# Designing a minibinder for a Wzt C-terminal domain

The target was a bacterial Wzt C-terminal domain-containing protein.

Target sequence: MFCENKTSFKNQTKFASVVVSPDKMKIGFTIESDTLSPDKVVGIFLRSTNKVNILTNYYLGNEFISFSPSGANFVYQSGCFEGICGLFVKNSETFAIKASLNNPEFADYRSQNAIFVRWISDNQVEYKLGTELKQESF

Starting binder sequence: LLRLNLNDVVSHELVEDADGRARLVLVIRSEGRLYRVVVDEDGRPRVADLDDDDDDDDDVIDPADFEIVVA

Backbone model:
């Protein structure tokens, strides 16, 4: 697979983030590999079942961000296109979609970037859309 | 090249130090053998072969000889 004169590096897999839920029963993670031009994949590990749930493909800008205050929901970044990313909120147990903020699939190139700011409560987040501070309840 | 799939975790441990820092430890089965994966504080996985017949050695696998994958 690898030659001494190749420009690629052997196994550079790194957990770019590891985020533990408040009850410590769920672990959100981001894995990056430099062999794929800083592409990342986001997942969540459920300690109760020893199972990983993969939330994204390998792509630029993916990142597990945080759990809600009780851990009932989580937020991650994905769907990045030309530096503009979406924010997605899901239930931590069922993975039911709770919010899709700035889904780039439906946005043109002038769409503003959504940047997570903080959790207001388990069911409300604050984020920036461009320069505007916004809130989303779900 | 040893490929360790996060979908093949057979056991795990979340180890906390006195300061509340948590370190994830996974045991992954690959091709019938068990490997312990410890994610260090910089996010780098450190892997050891649990089924190695070398009873007393730390059977640490060189980072160049494995990759962590997801399916």
């Amino acid at each position: 697979m690898f030659c001494e004169n190749k420009t690629s590096f052997k196994n550079q897999t790194k957990f770019a983030s590891v985020v533990v839920s408040p009850d410590k029963m769920k672990i959100g993670f981001t894995i990056e590999s430099d062999t794929l031009s800083p592409d990342k994949v986001v997942g969540i590990f459920l300690r109760s079942t020893n199972k990983v749930n993969i939330l994204t493909n390998y792509y630029l800008g993916n990142e597990f961000i945080s759990f809600s205050p009780s851990g009932a929901n989580f937020v991650y970044q994905s769907g990045c296109f030309e530096g503009i990313c979406g924010l997605f909120v899901k239930n931590s147990e069922t993975f039911a979609i709770k919010a899709s903020l700035n889904n780039p699939e439906f946005a043109d190139y002038r769409s503003q970037n959504a940047i997570f700011v903080r959790w207001i409560s388990d069911n409300q987040v604050e984020y920036k859309l461009g320069t505007e501070l916004k809130q989303e309840s779900f | 090249l040893l490929r360790l799939n996060l979908n093949d975790v057979v056991s795990h441990e979340l180890v906390e130090d006195a300061d509340g820092r948590a370190r994830l430890v996974l045991v992954i089965r690959s091709e019938g053998r068990l490997y312990r994966v410890v994610v260090d504080e910089d996010g780098r996985p450190r892997v050891a072969d649990l089924d190695d017949d070398d009873d007393d050695d730390d059977d640490v696998i060189d980072p160049a000889d494995f990759e962590i994958v997801v399916a």

All structures and binding changes here were predicted by a computational model, not measured.

## The binder's second strand

Taken alone, the E13D mutant was predicted to bind more tightly than the starting design. On the binder's second strand, E13 had no lasting partner, whereas D13 formed a salt bridge with target R47. The shorter side chain probably placed the same negative charge more favorably. This mutant became the working design.

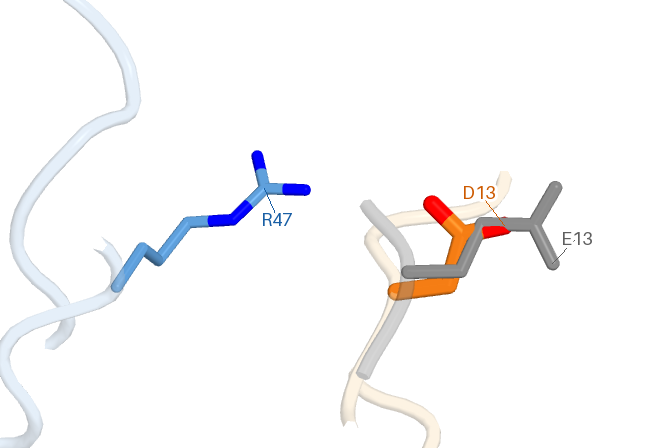
E13D beside target R47, with the old side chain gray, the new one orange and target residues blue. Each close-up shows one of several predicted models, with close polar atoms joined by dashes; the text counts only contacts that most of the models share.

The next mutant combined H12M and R44W, and predicted affinity rose greatly. H12 had touched target F45 and hydrogen-bonded to R47 and N50; flexible, nonpolar M12 lay against I27, F29 and F45. On the fifth strand, R44 had met only target K14, while the broad W44 ring also covered Q12 and T13. The binder shifted, bringing its L24 against target F15 and V18. Greater nonpolar burial may explain the gain, though neither replacement could be credited separately. Both were kept.

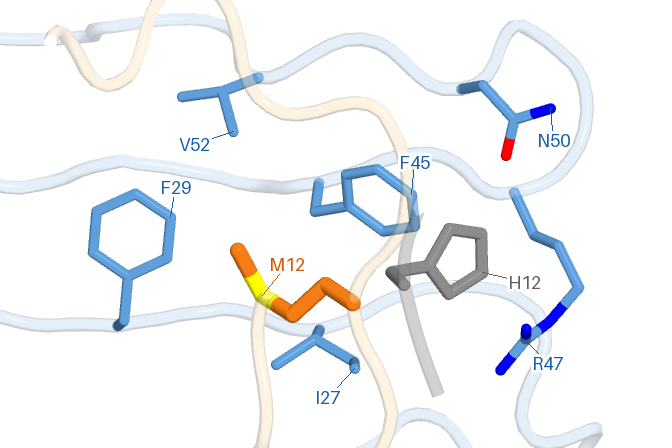
H12M with target I27, F29, F45, R47, N50 and V52.

Per the model, L14H probably lowered affinity. L14 had rested against target V20, and H14 reached K24 as well. However, the binder moved, and its L6, M12 and L26 lost nonpolar contacts. A polar ring may have suited this spot less well than leucine. The working design stood.

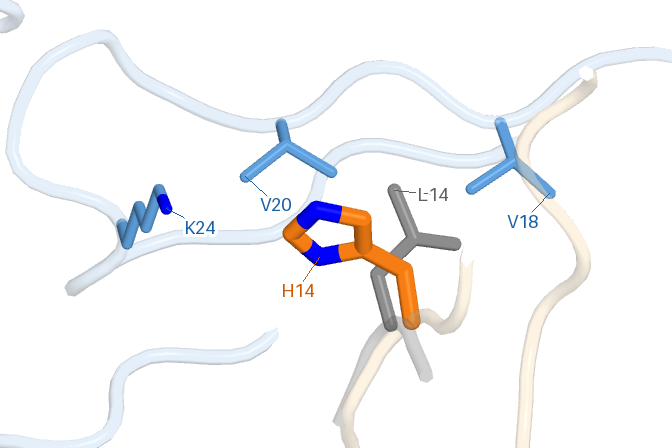
L14H with target V18, V20 and K24.

Carrying M12A, D13S, D42S and P45I, the binder was severely impaired in predicted binding, and the mutant was dropped. No reliable complex emerged. Alanine removed most of the side chain that had met target I27, F29 and F45, and serine removed the charge paired with R47. Those losses were plausible causes, but the other replacements, near target K14 and T13, could have contributed.

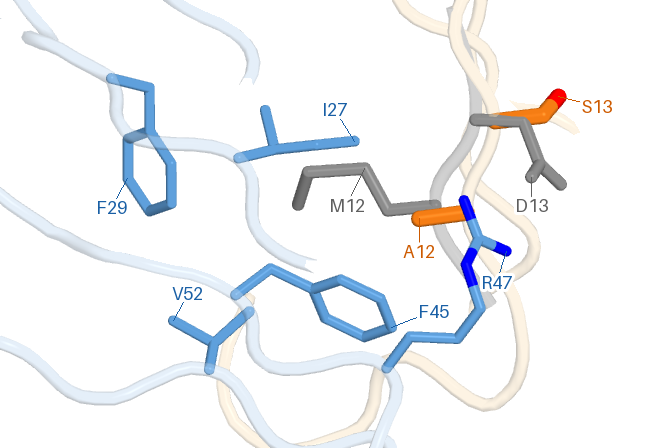
M12A and D13S laid onto the earlier pose, with target I27, F29, F45, R47 and V52.

For M12D with A71Q, the computed consequence was a gain in binding. D12 gave up target I27 and F29 but stayed against F45 and took over the R47 salt bridge from binder D13. At the binder's C-terminus, Q71 grazed target I54, where alanine had made no regular contact. The binder shifted, and its V10 regained a backbone hydrogen bond to target N50. Position 12 apparently could use either the nonpolar patch or the neighboring charge. Both replacements entered the working design.

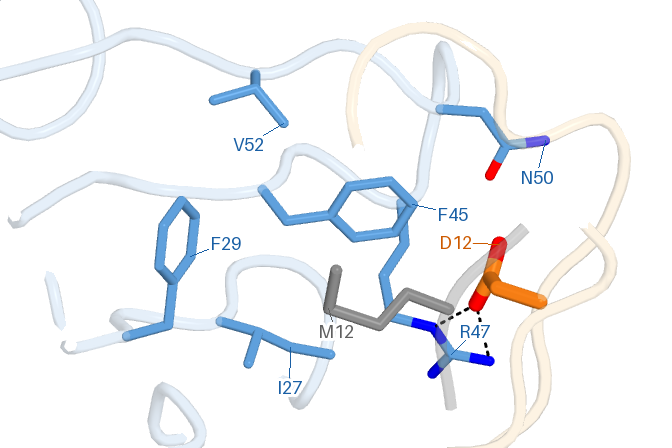
M12D with target I27, F29, F45, R47, N50 and V52.

## Around target F15 and F45

The mutant with D12A, D42S, P45I and V70A was expected to bind far less tightly. A12 still touched target F45 but could not form the salt bridge. Near the C-terminus, A70 kept its backbone hydrogen bond to target Y58 while trading F29 for V41. S42 lost faint contacts with target K14 and F15. I45 reached both, but that evidently did not offset the losses, and the mutant was discarded.

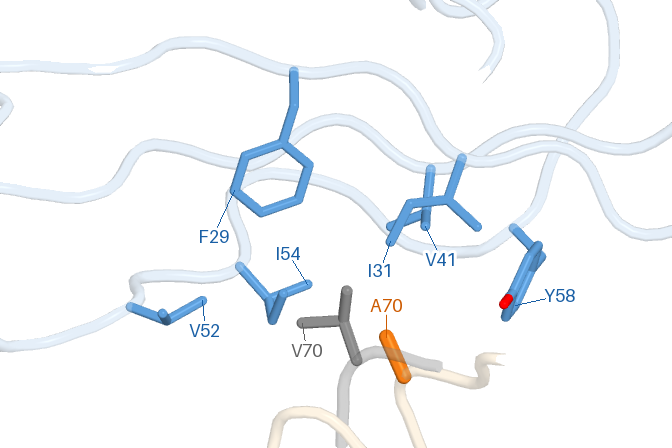
V70A with target F29, I31, V41, V52, I54 and Y58.

With N7S, L26R, D42P and G43A, predicted affinity fell steeply. The model could not place the binder with confidence, so any explanation was tentative. L26R put a charge where third-strand leucine had met target F45. Binder G43 had made a backbone hydrogen bond with target F15, which alanine or an adjacent proline might have distorted. Binder N7 had been only marginally involved. None was kept.

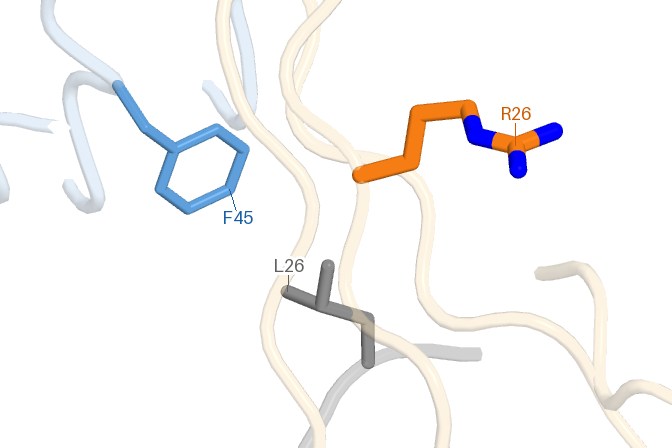
L26R laid onto the earlier pose, with target F45.

According to the model, P45Y alone probably cut affinity sharply. Fifth-strand P45 had sat against target T13, and with tyrosine there was no dependable complex to inspect. Perhaps the large ring did not fit this arrangement of the two proteins. Proline stayed.

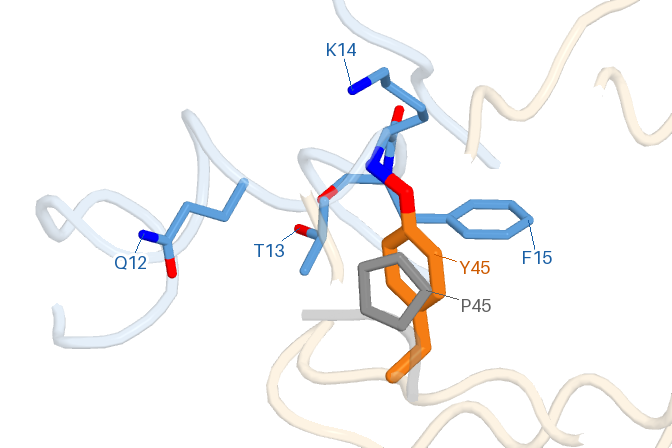
P45Y with target Q12, T13, K14 and F15.

Carrying L26F, the binder was weaker in predicted binding. L26 had contacted target F45, but F26 met F15 instead. Elsewhere, binder L6 lost target I31, and binder V70 lost its backbone hydrogen bond to Y58. The new aromatic contact seemed not to repay those losses, so leucine remained.

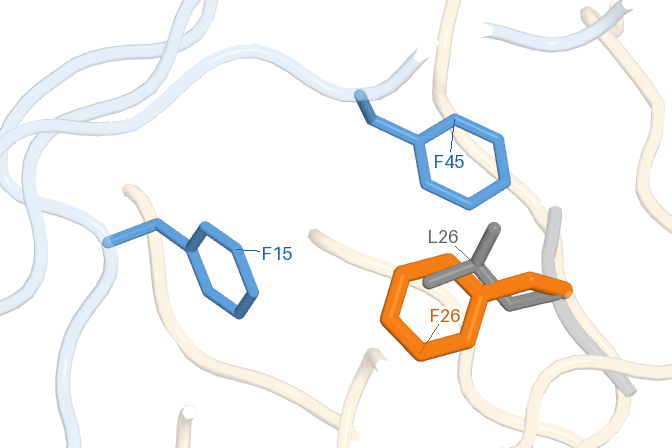
L26F with target F15 and F45.

## The binder's fifth and sixth strands

Together, G43N, P45G, I68V and V69L brought a large computed loss, and were set aside. No trustworthy pose was found. Binder G43 and I68 had made backbone hydrogen bonds to target F15 and T13, respectively, while binder V69 had merely brushed Y58. Shrinking P45 and I68 may have removed support around target T13, though no single cause could be identified.

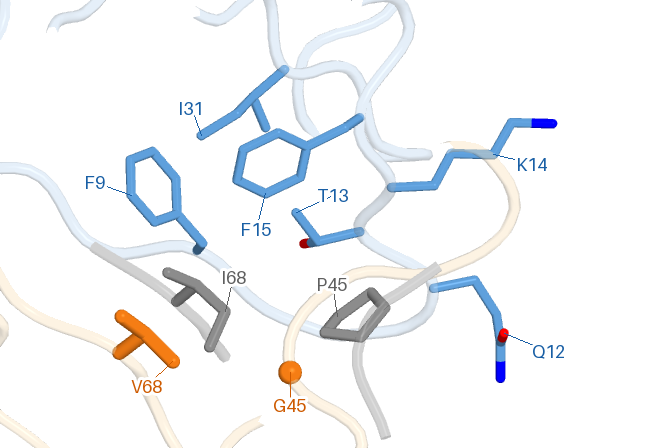
I68V and P45G with target F9, Q12, T13, K14, F15 and I31.

A mutant pairing L26F with P45Y was predicted to bind far less tightly than the working design. As with P45Y alone, the complex could not be modelled reliably. The second ring offered no rescue, and both replacements were left behind.

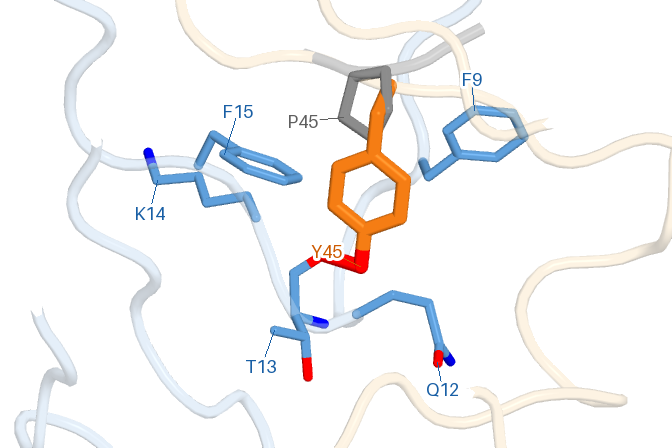
P45Y with target F9, Q12, T13, K14 and F15.

## From target V20 and R47 across to T13

With L14M and L26F, modelled affinity decreased greatly. L14 now touched target V20, I27 and R47, but M14 retained only V20. F26 again exchanged target F45 for F15, and binder V9 and V10 lost hold of target N50. The drop exceeded that of L26F alone, suggesting that methionine added a cost in this setting. The working design was unchanged.

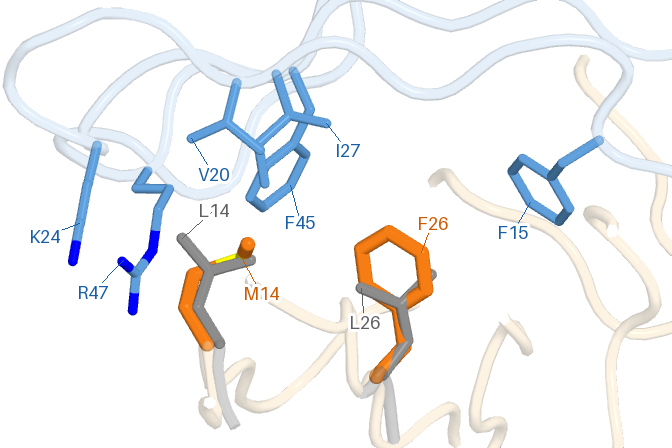
L14M and L26F with target F15, V20, K24, I27, F45 and R47.

Per the model, D12L with V69I probably reduced affinity. L12 lay against target I27, F45 and R47 and made a backbone hydrogen bond to R47, while the salt bridge passed back to binder D13. However, I69 lost the light touch on target Y58, and binder L6, V9 and V70 each lost a contact. A well-placed residue 12 was apparently not enough, and the pair was not adopted.

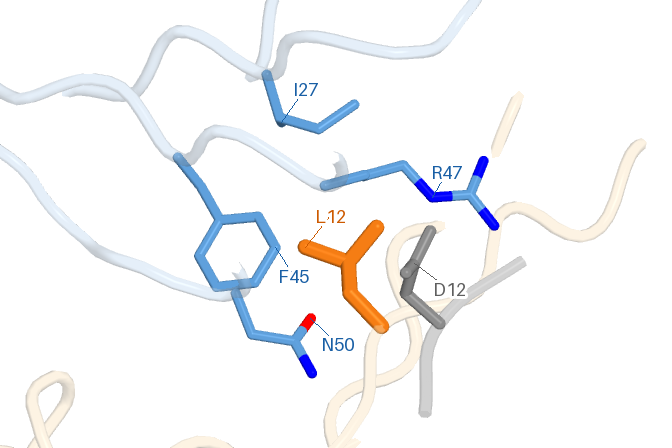
D12L with target I27, F45, R47 and N50.

Carrying N5H, D12M, L14M and P45Y, the binder was improved in predicted binding. Its pose shifted, and Y45 hydrogen-bonded to target T13 and lay along T13, K14 and F15, where proline had met only T13. M12 contacted target I27 and F45, binder D13 recovered the R47 salt bridge, and binder L24 returned to F15. M14 kept only target V20, and first-strand position 5 had no regular partner before or after.

Tyrosine had fared badly alongside D12, so the pose accompanying M12 may have made room for it, although no mutant isolated that link. All four replacements joined the working design.

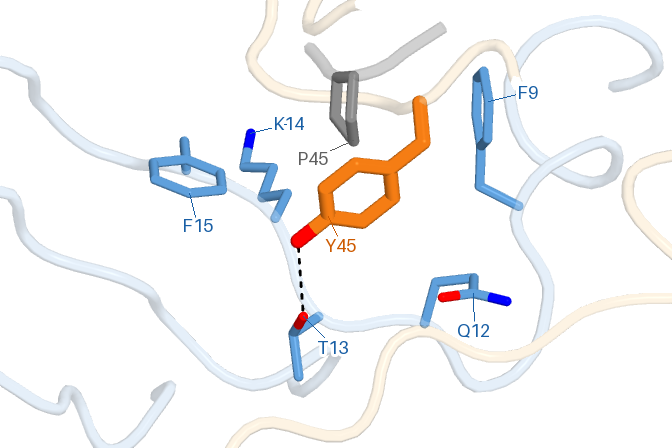
P45Y with target F9, Q12, T13, K14 and F15.

For L6Y with Y45L, the computed consequence was essentially no difference. L45 kept target F15 but lost K14 and T13, including the hydrogen bond. Loop residue L6 had only skimmed the target, whereas Y6 hydrogen-bonded to T13 and met F15 and I31. One tyrosine seemed to compensate for the other, and the working design was retained.

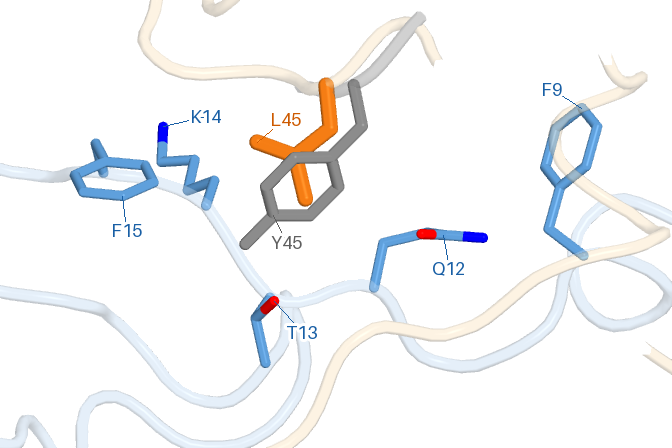
Y45L with target F9, Q12, T13, K14 and F15.

Taken alone in this background, the L26F mutant was expected to bind about as tightly as the working design. L26 no longer had a consistent partner, and F26 touched target F15. With no F45 contact to forfeit, the replacement may have become harmless, but it brought no advantage and was not kept.

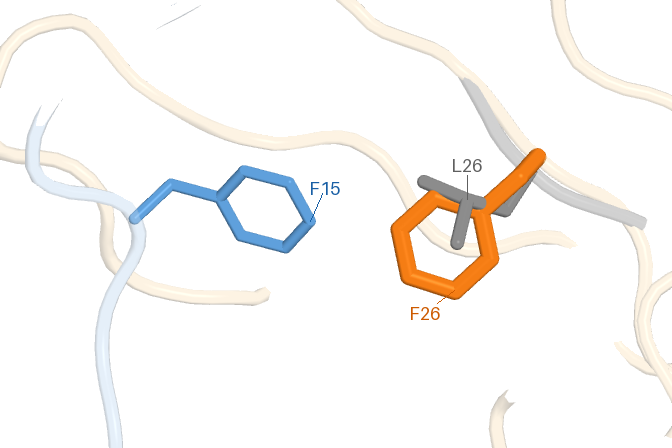
L26F with target F15.

## The whole interface

The best design carried N5H, H12M, E13D, L14M, R44W, P45Y and A71Q. It was predicted to bind far better than the start, with a confidently modelled interface.

Final binder sequence: LLRLHLNDVVSMDMVEDADGRARLVLVIRSEGRLYRVVVDEDGWYRVADLDDDDDDDDDVIDPADFEIVVQ

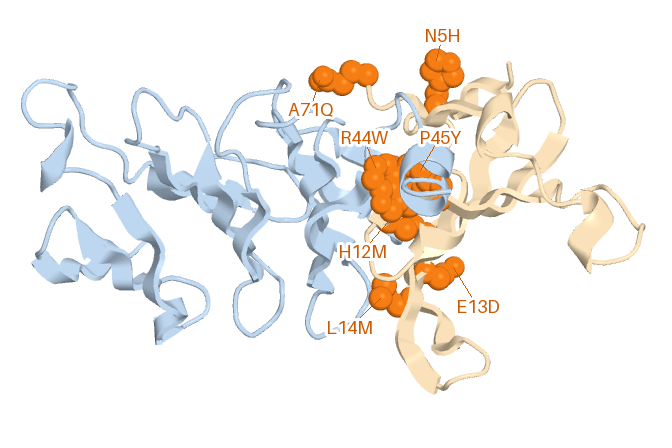
The final complex, with the target pale blue, the binder pale orange and side chains that differ from the start as orange spheres.

The predictions favored an acidic binder residue near target R47, here D13, and nonpolar side chains at binder positions 9, 12, 14, 24 and 39 against target V52, F45, I27, V20, V18 and F15. Aspartate also served at position 12 in another pose. Along target Q12 to F15, they favored aromatic W44 and Y45 beside backbone hydrogen bonds from binder G43 and F66. Binder V70 and Q71 completed the interface near target I31, I54, T56 and Y58.

The predictions disfavored histidine at binder position 14 and combinations that put alanine at 12 or replaced G43. Phenylalanine at 26 never helped. Tyrosine at 45 was favored only with accompanying changes, so a bulky replacement had to be judged within the design that carried it.